# Substitutions in a nanobody against RlpA

Our target was the bacterial endolytic peptidoglycan transglycosylase RlpA.

Target sequence: MSFLVACAAPNNQTDSAVEVTRTIYGAASWYGPKFQGQRTASGERFDKEKLTAAHPTLPFDTLVRVTNESNGKSVIVRINDRGPFAGKRIIDLSQRAAHIIGIMQSGVGPVKLDVLRETAI

Starting nanobody, numbered sequentially along the chain: EVQLQESGGGLVQAGGSLRLSCAASGSTSNIILMGWYRQAPGKQREVVAVILRDGYTKYVDSVKGRFTISRDNAKNTVYLQMNSLKPEDTAVYYCNVERGGGRYRREWGKGTLVTVSS

This is the structural model for those sequences.
Amino acid sequence: MSFLVACAAPNNQTDSAVEVTRTIYGAASWYGPKFQGQRTASGERFDKEKLTAAHPTLPFDTLVRVTNESNGKSVIVRINDRGPFAGKRIIDLSQRAAHIIGIMQSGVGPVKLDVLRETAI
Amino acid sequence: EVQLQESGGGLVQAGGSLRLSCAASGSTSNIILMGWYRQAPGKQREVVAVILRDGYTKYVDSVKGRFTISRDNAKNTVYLQMNSLKPEDTAVYYCNVERGGGRYRREWGKGTLVTVSS
Repeated sequence: MSFLVACAAPNNQTDSAVEVTRTIYGAASWYGPKFQGQRTASGERFDKEKLTAAHPTLPFDTLVRVTNESNGKSVIVRINDRGPFAGKRIIDLSQRAAHIIGIMQSGVGPVKLDVLRETAI
Repeated sequence: EVQLQESGGGLVQAGGSLRLSCAASGSTSNIILMGWYRQAPGKQREVVAVILRDGYTKYVDSVKGRFTISRDNAKNTVYLQMNSLKPEDTAVYYCNVERGGGRYRREWGKGTLVTVSS
């Protein structure tokens, strides 16, 4: 069988280049306005307009895709803080991230977290 | 839908520089991640760099300090400035975007070849 190899560029929708290493389900909430400008556990100051989040154990600078299970909206955030440590919440989002996935009004929502490969993105 | 048009590949000597461009058109307000990936002959495709909607960037270790991802919001264009190129950087480079929504969706460019000779 002869095969003429041309440009091998894929145009398909895949997740092969950004590997999901772990998937976690739980509730997300978001930072209230009093946290603006306070130092996070990473030392970075919290900025409600950045796409950041708190997680109890994930390494800082880990990228996480957060999907609101109620509406299917997603955002990718960077971990720069610690918590939450009690209850059913597994992640606290910046205001901008919460706005994007539509949990601002409810204050909390069911999410899927896809942890993206830490060293390869 | 988002359409991607890549440019800027070519042949360059080791130590040289290239700038890749990827113009995005269509429904660009829903893009949650933009990035550059590469595939060398006989190897699997790997991420090179990504940029989030708020401008945060992340790089694979092998290109840190040499490559810079950036974006021009007015042109809906993402760039990869590649400096201090090495033969091992030889690959087809692909632009990629991920859109948010009910179904996870990625759009890929057709790729642009970068060849680095010694």

Every structure and outcome here came from computer prediction, and none was checked by experiment.

## Y56W

We began with Y56W in CDR2, which the calculation strongly disfavored against the reference, meaning the best design so far. The binder's Tyr56 had rested against Leu63 and Arg78 on the target's strands. With tryptophan, the model could not place the nanobody reliably. Perhaps the larger ring fitted poorly, but we had no trustworthy contacts to show it.

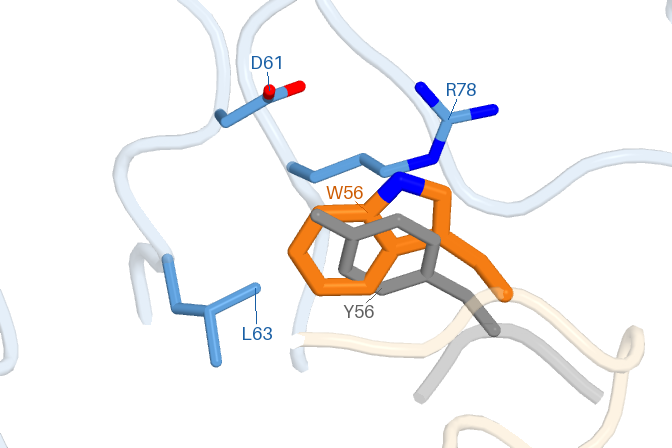
Y56W near target Asp61, Leu63 and Arg78, with the old side chain in gray, the new one in orange and target residues in blue. Dashes in these pictures mark polar contacts in a single prediction; a bond that most other predictions lack is treated as absent in the text.

## G100D

The next candidate, G100D in CDR3, was disfavored. Gly100 had only grazed the target's Ser74, whereas aspartate lay against Lys73 and Ser74 and hydrogen-bonded to the Ser74 backbone. Those gains did not explain the result. The loop may have needed glycine's flexibility, or the carboxylate may have been costly to remove from water.

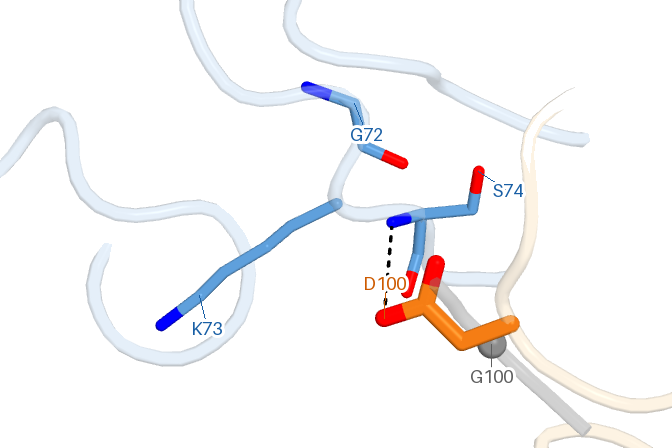
G100D beside target Gly72, Lys73 and Ser74.

## L52I

The calculation favored L52I in CDR2, and this candidate became the reference. Both side chains touched the target's Ile76, so moving the branch point preserved that hydrophobic contact. Elsewhere, the binder's Arg53 no longer sat close to the target's Arg96. Relief of that repulsion may have helped, as may a subtly better fit of isoleucine.

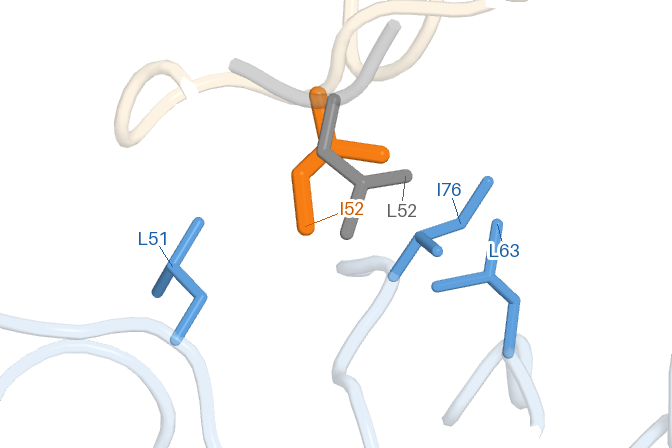
L52I with target Leu51, Leu63 and Ile76.

## I32P

I32P, in CDR1, was favored and carried forward. Isoleucine had touched the target's Ser74 and Ile76, while proline kept only Ile76. The nanobody shifted, bringing its Tyr37 into a hydrogen bond with the target's Glu118 and its Val50 against the same residue. However, binder Lys58 lost its bond to the target's Asp61 backbone, and Arg53 approached Arg96 again. Given that mixed exchange, the benefit may have come from proline stiffening the loop or from the new pose.

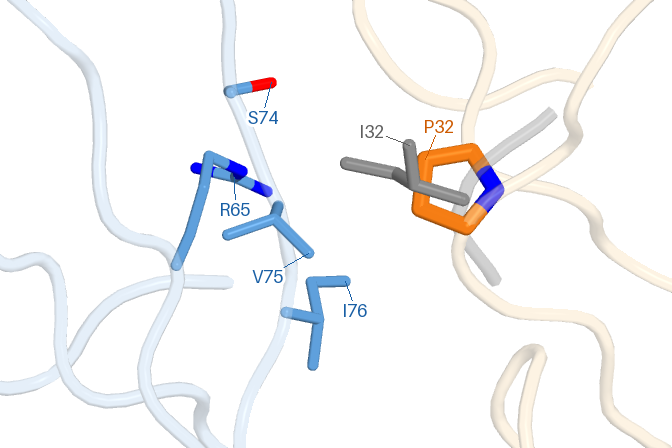
I32P with target Arg65, Ser74, Val75 and Ile76.

## Y56W in the Pro32, Ile52 background

On this reference, Y56W was strongly disfavored by the calculation. Tryptophan kept tyrosine's contacts with the target's Leu63 and Arg78 and also reached Asp61. But the pose moved, and although some contacts formed elsewhere, the binder's Lys58 left the target's Leu63 and Thr119, and its Arg106 left Glu19. The bigger ring seemed to fit only by disturbing its neighbors.

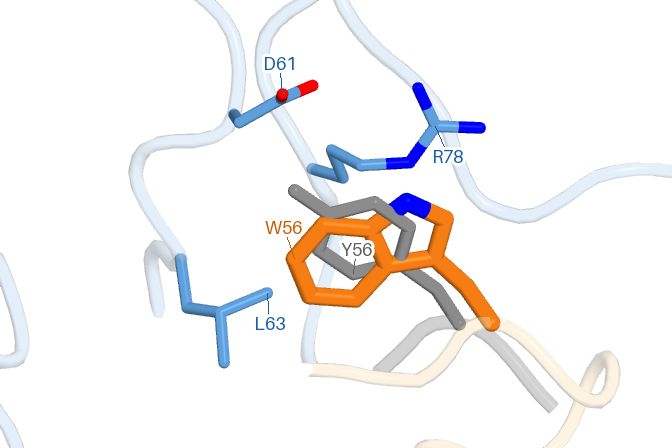
Y56W against target Asp61, Leu63 and Arg78.

## R53A

Trimming a CDR2 side chain with R53A was disfavored. You might have expected otherwise, since alanine removed the positive charge near the target's helical Arg96 and only brushed that residue and Leu51. Yet the nanobody shifted too. Its Lys58 regained the bond to the target's Asp61 backbone, while its Tyr37 lost the bond to Glu118 and its Arg106 stopped packing against Glu19. Removing an apparent repulsion was not enough here.

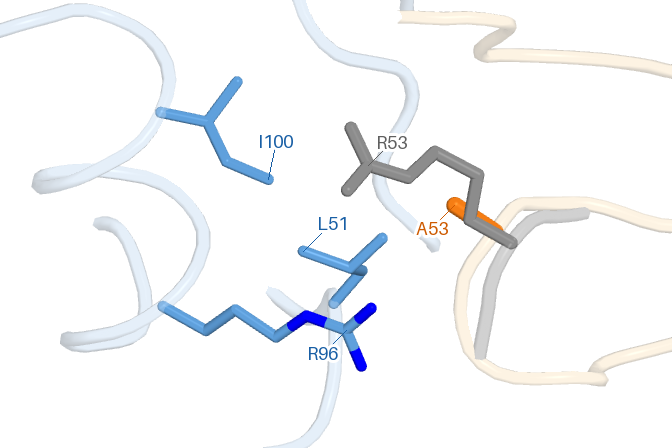
R53A near target Leu51, Arg96 and Ile100.

## P32L, R53A and R106N

Together, P32L, R53A and R106N were favored by the calculation, and all three entered the reference. Leu32 kept proline's contact with the target's Ile76 and recovered Ser74, while Ala53 again removed the charge beside Arg96.

In CDR3, Arg106 had formed salt bridges with the target's Glu19 and Glu118, but had also sat near the positive Arg65. In the shifted pose, Asn106 instead lay against Ser16 and hydrogen-bonded to the backbone of Asp15 and Ala17, in a loop near the target's N-terminus. A small neutral amide suits exposed backbone well. Since R53A alone had been disfavored, the gain probably involved the other substitutions, but we could not separate their effects.

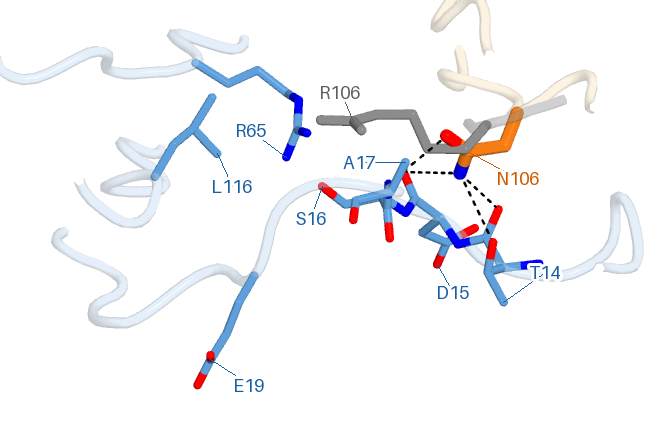
R106N with target Thr14, Asp15, Ser16, Ala17, Glu19, Arg65 and Leu116.

## Y56N

Y56N put a small polar residue in CDR2, and the calculation strongly disfavored it. Asparagine still touched the target's Arg78 but lost Leu63, and the binder's Asn96 came away from the target's Ala17. Tyrosine's ring had apparently been valuable because it could cover a hydrophobic leucine while also lying against an arginine.

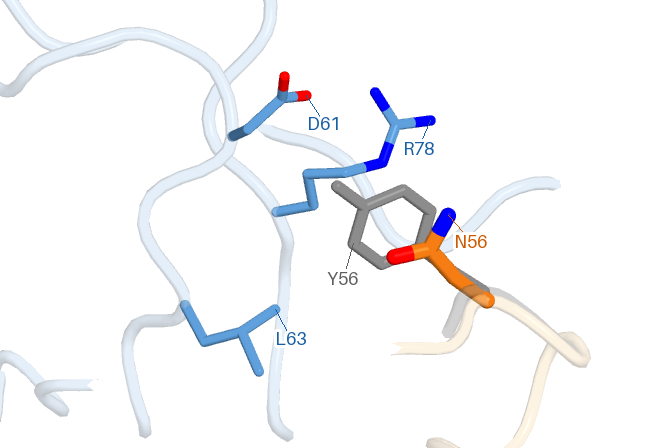
Y56N beside target Asp61, Leu63 and Arg78.

## Y104V

The calculation was essentially indifferent to Y104V in CDR3, so the reference stood. Tyr104 had touched the target's Asp15 and Arg65. Valine kept only Arg65, while the binder's Lys58 picked up a contact with the target's Glu118. This tyrosine's ring appeared to be dispensable.

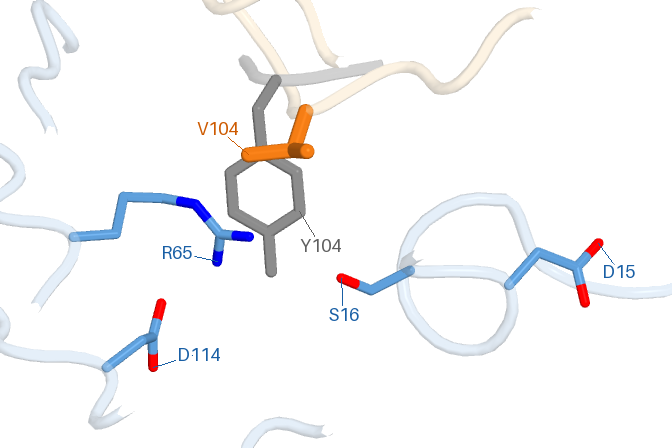
Y104V with target Asp15, Ser16, Arg65 and Asp114.

## Y56W, G100D and G101D

The candidate combining Y56W, G100D and G101D was disfavored. Trp56 again added the target's Asp61 to Leu63 and Arg78. In CDR3, Asp100 bonded to the target's Ser74 backbone where glycine had made no lasting contact, and Asp101 had no steady partner where glycine had skimmed Gly72. The pose shifted, separating binder Ile52 from Ile76 and Lys58 from Leu63, and breaking Asn106's bond to Asp15. Both Y56W and G100D had been disfavored alone on earlier references, but no single substitution could be blamed here.

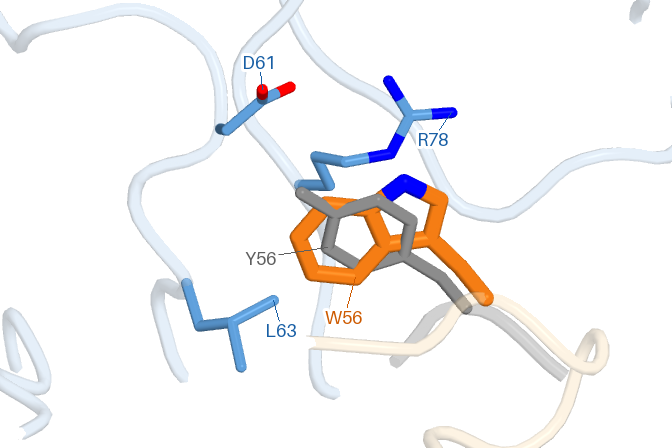
Y56W alongside target Asp61, Leu63 and Arg78.

## N96V, N106F and E107S

The calculation disfavored the CDR3 combination N96V, N106F and E107S. Val96 touched the target's Ala17 as asparagine had, and neither residue at 107 engaged the target steadily. Phe106 covered the target's Asp15, Ser16 and Ala17, but its ring could not replace asparagine's hydrogen bonds to the backbone. That loss was a plausible cause, though not an isolated one, and a new bond from binder Tyr37 to the Ala17 backbone did not rescue the candidate.

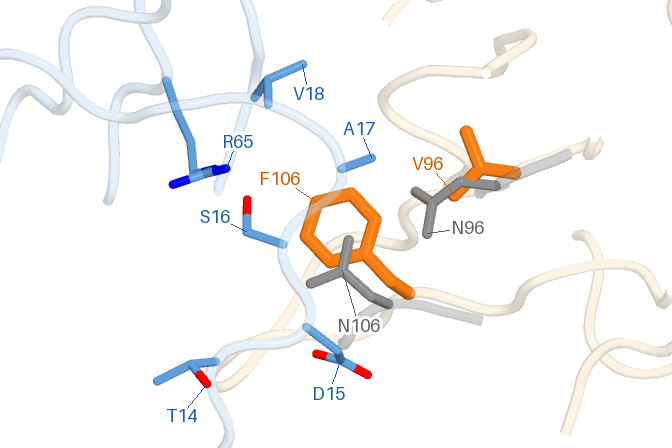
N106F and N96V with target Thr14, Asp15, Ser16, Ala17, Val18 and Arg65.

## Y104H

Y104H was neither favored nor disfavored to any clear degree, and we kept tyrosine. Like valine, histidine held on to the target's Arg65 and let go of Asp15. With two such different replacements tolerated, the side-chain contact with Asp15 seemed to contribute little.

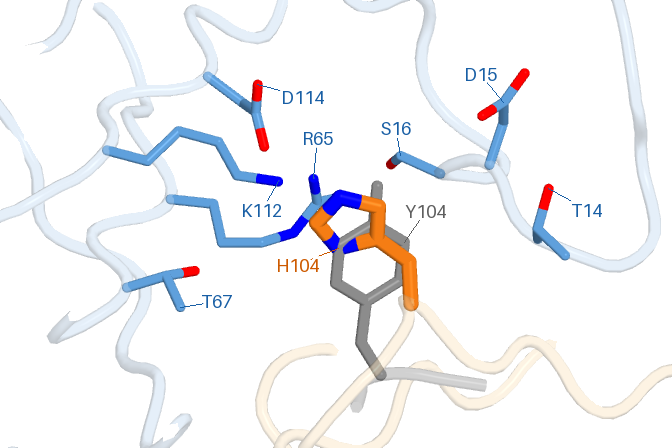
Y104H with target Thr14, Asp15, Ser16, Arg65, Thr67, Lys112 and Asp114.

## L33Y

In CDR1, L33Y was heavily disfavored by the calculation. Leu33 had sat on the target's Ile76, a natural pairing of aliphatic side chains. Tyrosine met Val18 instead, the pose changed, and the binder's Asn106 lost its contact with the target's Ser16. The long, rigid side chain probably could not settle where leucine had.

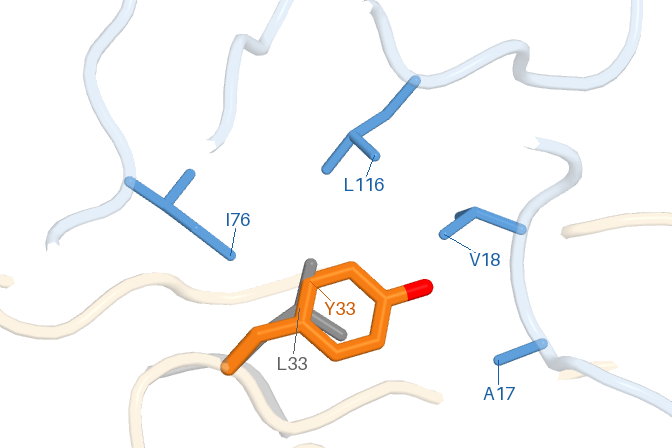
L33Y with target Ala17, Val18, Ile76 and Leu116.

## Y56Q

The calculation strongly disfavored Y56Q. Glutamine stayed against the target's Arg78 and hydrogen-bonded both to it and to the Leu51 backbone, but it gave up Leu63, just as asparagine had. The nanobody also moved, and its Asn106 lost hold of the target's Asp15, Ser16 and Ala17. Taken with the tryptophan results, this suggested that position 56 needed hydrophobic surface of about tyrosine's size and shape.

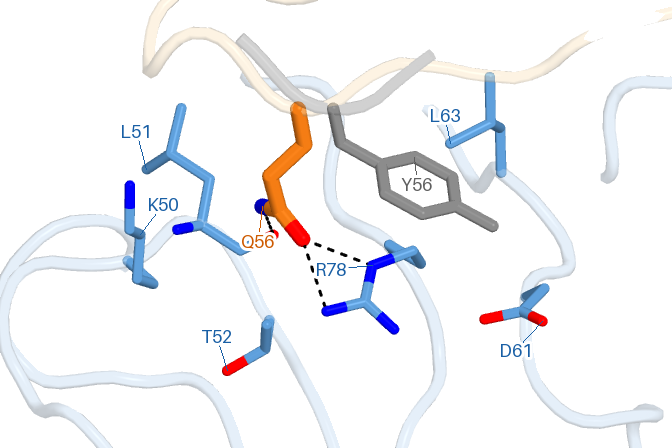
Y56Q with target Lys50, Leu51, Thr52, Asp61, Leu63 and Arg78.

## K58R

Even the conservative K58R, in CDR2, was disfavored. Arginine preserved lysine's bond to the target's Asp61 backbone and its contact with Leu63, and added a salt bridge to Glu118. In the altered pose, binder Val47 and Val50 also met Glu118, but Ile52 left Ile76. The move toward Glu118 may have cost more in hydrophobic packing than it returned.

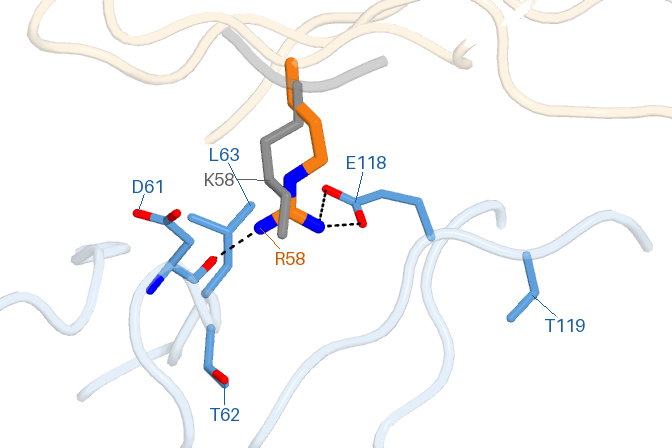
K58R with target Asp61, Thr62, Leu63, Glu118 and Thr119.

## E98F

E98F, in CDR3, was strongly disfavored. Glu98 had formed a salt bridge with the target's Arg65. Phenylalanine touched Val18, Arg65, Ile76 and Leu116, but offered no countercharge. As the pose shifted, the binder's Arg99 backbone bonded to Arg65, while its Asn96 lost Ala17, Tyr104 lost Arg65 and Asn106 lost its bond to Asp15. Broader packing apparently could not repay the missing charge pair and the disturbed loop.

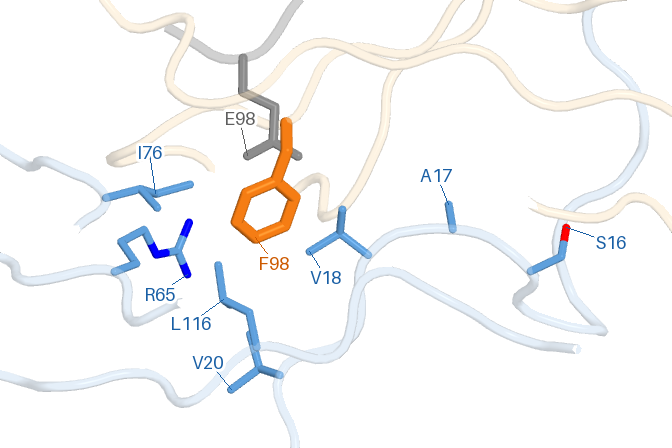
E98F with target Ser16, Ala17, Val18, Val20, Arg65, Ile76 and Leu116.

## D54Y

D54Y in CDR2 was sharply disfavored by the calculation. Asp54 had nestled against the target's loop residues Lys50 and Leu51 and hydrogen-bonded to the Leu51 backbone. With tyrosine, no reliable binding arrangement emerged. We could only infer that a short, acidic hydrogen-bond acceptor suited this spot beside a lysine better than a bulky ring.

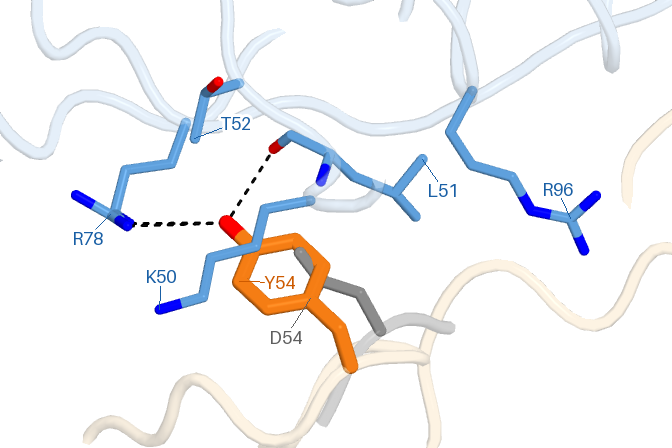
D54Y near target Lys50, Leu51, Thr52, Arg78 and Arg96.

## N96D, Y104K and E107S

The calculation disfavored N96D, Y104K and E107S, made together in CDR3. Asp96 lost asparagine's contact with the target's Ala17, Lys104 traded Asp15 and Arg65 for Thr14, and Ser107 only brushed Asp15, where glutamate had had no steady partner. The unchanged Asn106 also lost its grip on the target's Asp15, Ser16 and Ala17. Loosening of that loop contact may explain the outcome, though we could not assign it to one substitution.

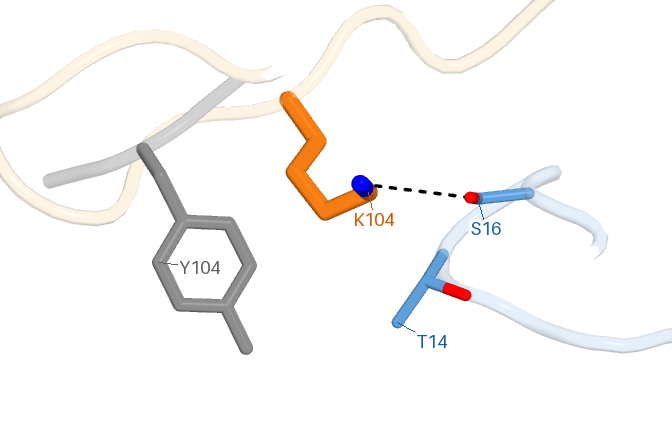
Y104K near target Thr14 and Ser16, with the old binder laid onto the new pose.

## The resulting design and what RlpA asks of a binder

The best design overall carried I32L, L52I, R53A and R106N. The calculation favored it strongly over the starting nanobody, and its interface was predicted with confidence.

Final sequence: EVQLQESGGGLVQAGGSLRLSCAASGSTSNILLMGWYRQAPGKQREVVAVIIADGYTKYVDSVKGRFTISRDNAKNTVYLQMNSLKPEDTAVYYCNVERGGGRYRNEWGKGTLVTVSS

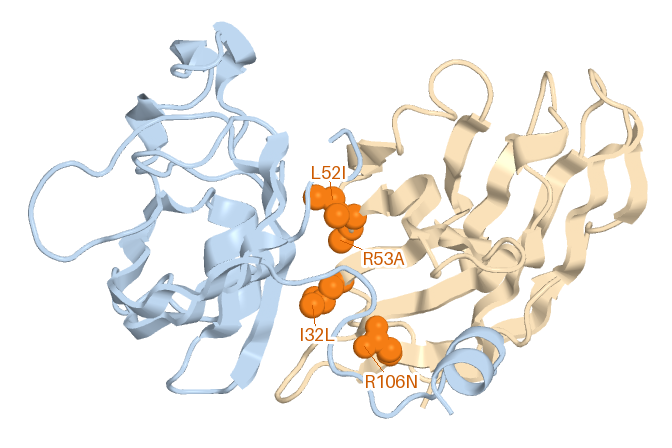
The whole final complex, with the target in pale blue, the binder in pale orange and side chains that differ from the start as orange spheres.

So what did the predictions favor? On the target's strands, they favored aliphatic side chains around Ile76, supplied by binder Leu32, Leu33 and Ile52, and a tyrosine at 56 spanning Leu63 and Arg78. Around that core they favored well-matched polar groups: binder Asp54 at the Leu51 backbone, Lys58 at the Asp61 backbone and Glu98 opposite Arg65.

At the target's loop from Asp15 to Ala17, the preferred design used Asn106 to bond with the backbone, with binder Tyr37, Asn96 and Trp108 gathered around Ala17. Position 104 tolerated valine or histidine, and alanine at 53 was favored only in combination.

The predictions argued against bulky aromatics at binder positions 33, 54 and 98, against tryptophan or an amide at 56, against arginine at 58, and against aspartate in place of Gly100. Above all, they favored keeping the strand and loop contacts intact together, since an extra hydrogen bond, salt bridge or patch of packing often came with a loss elsewhere.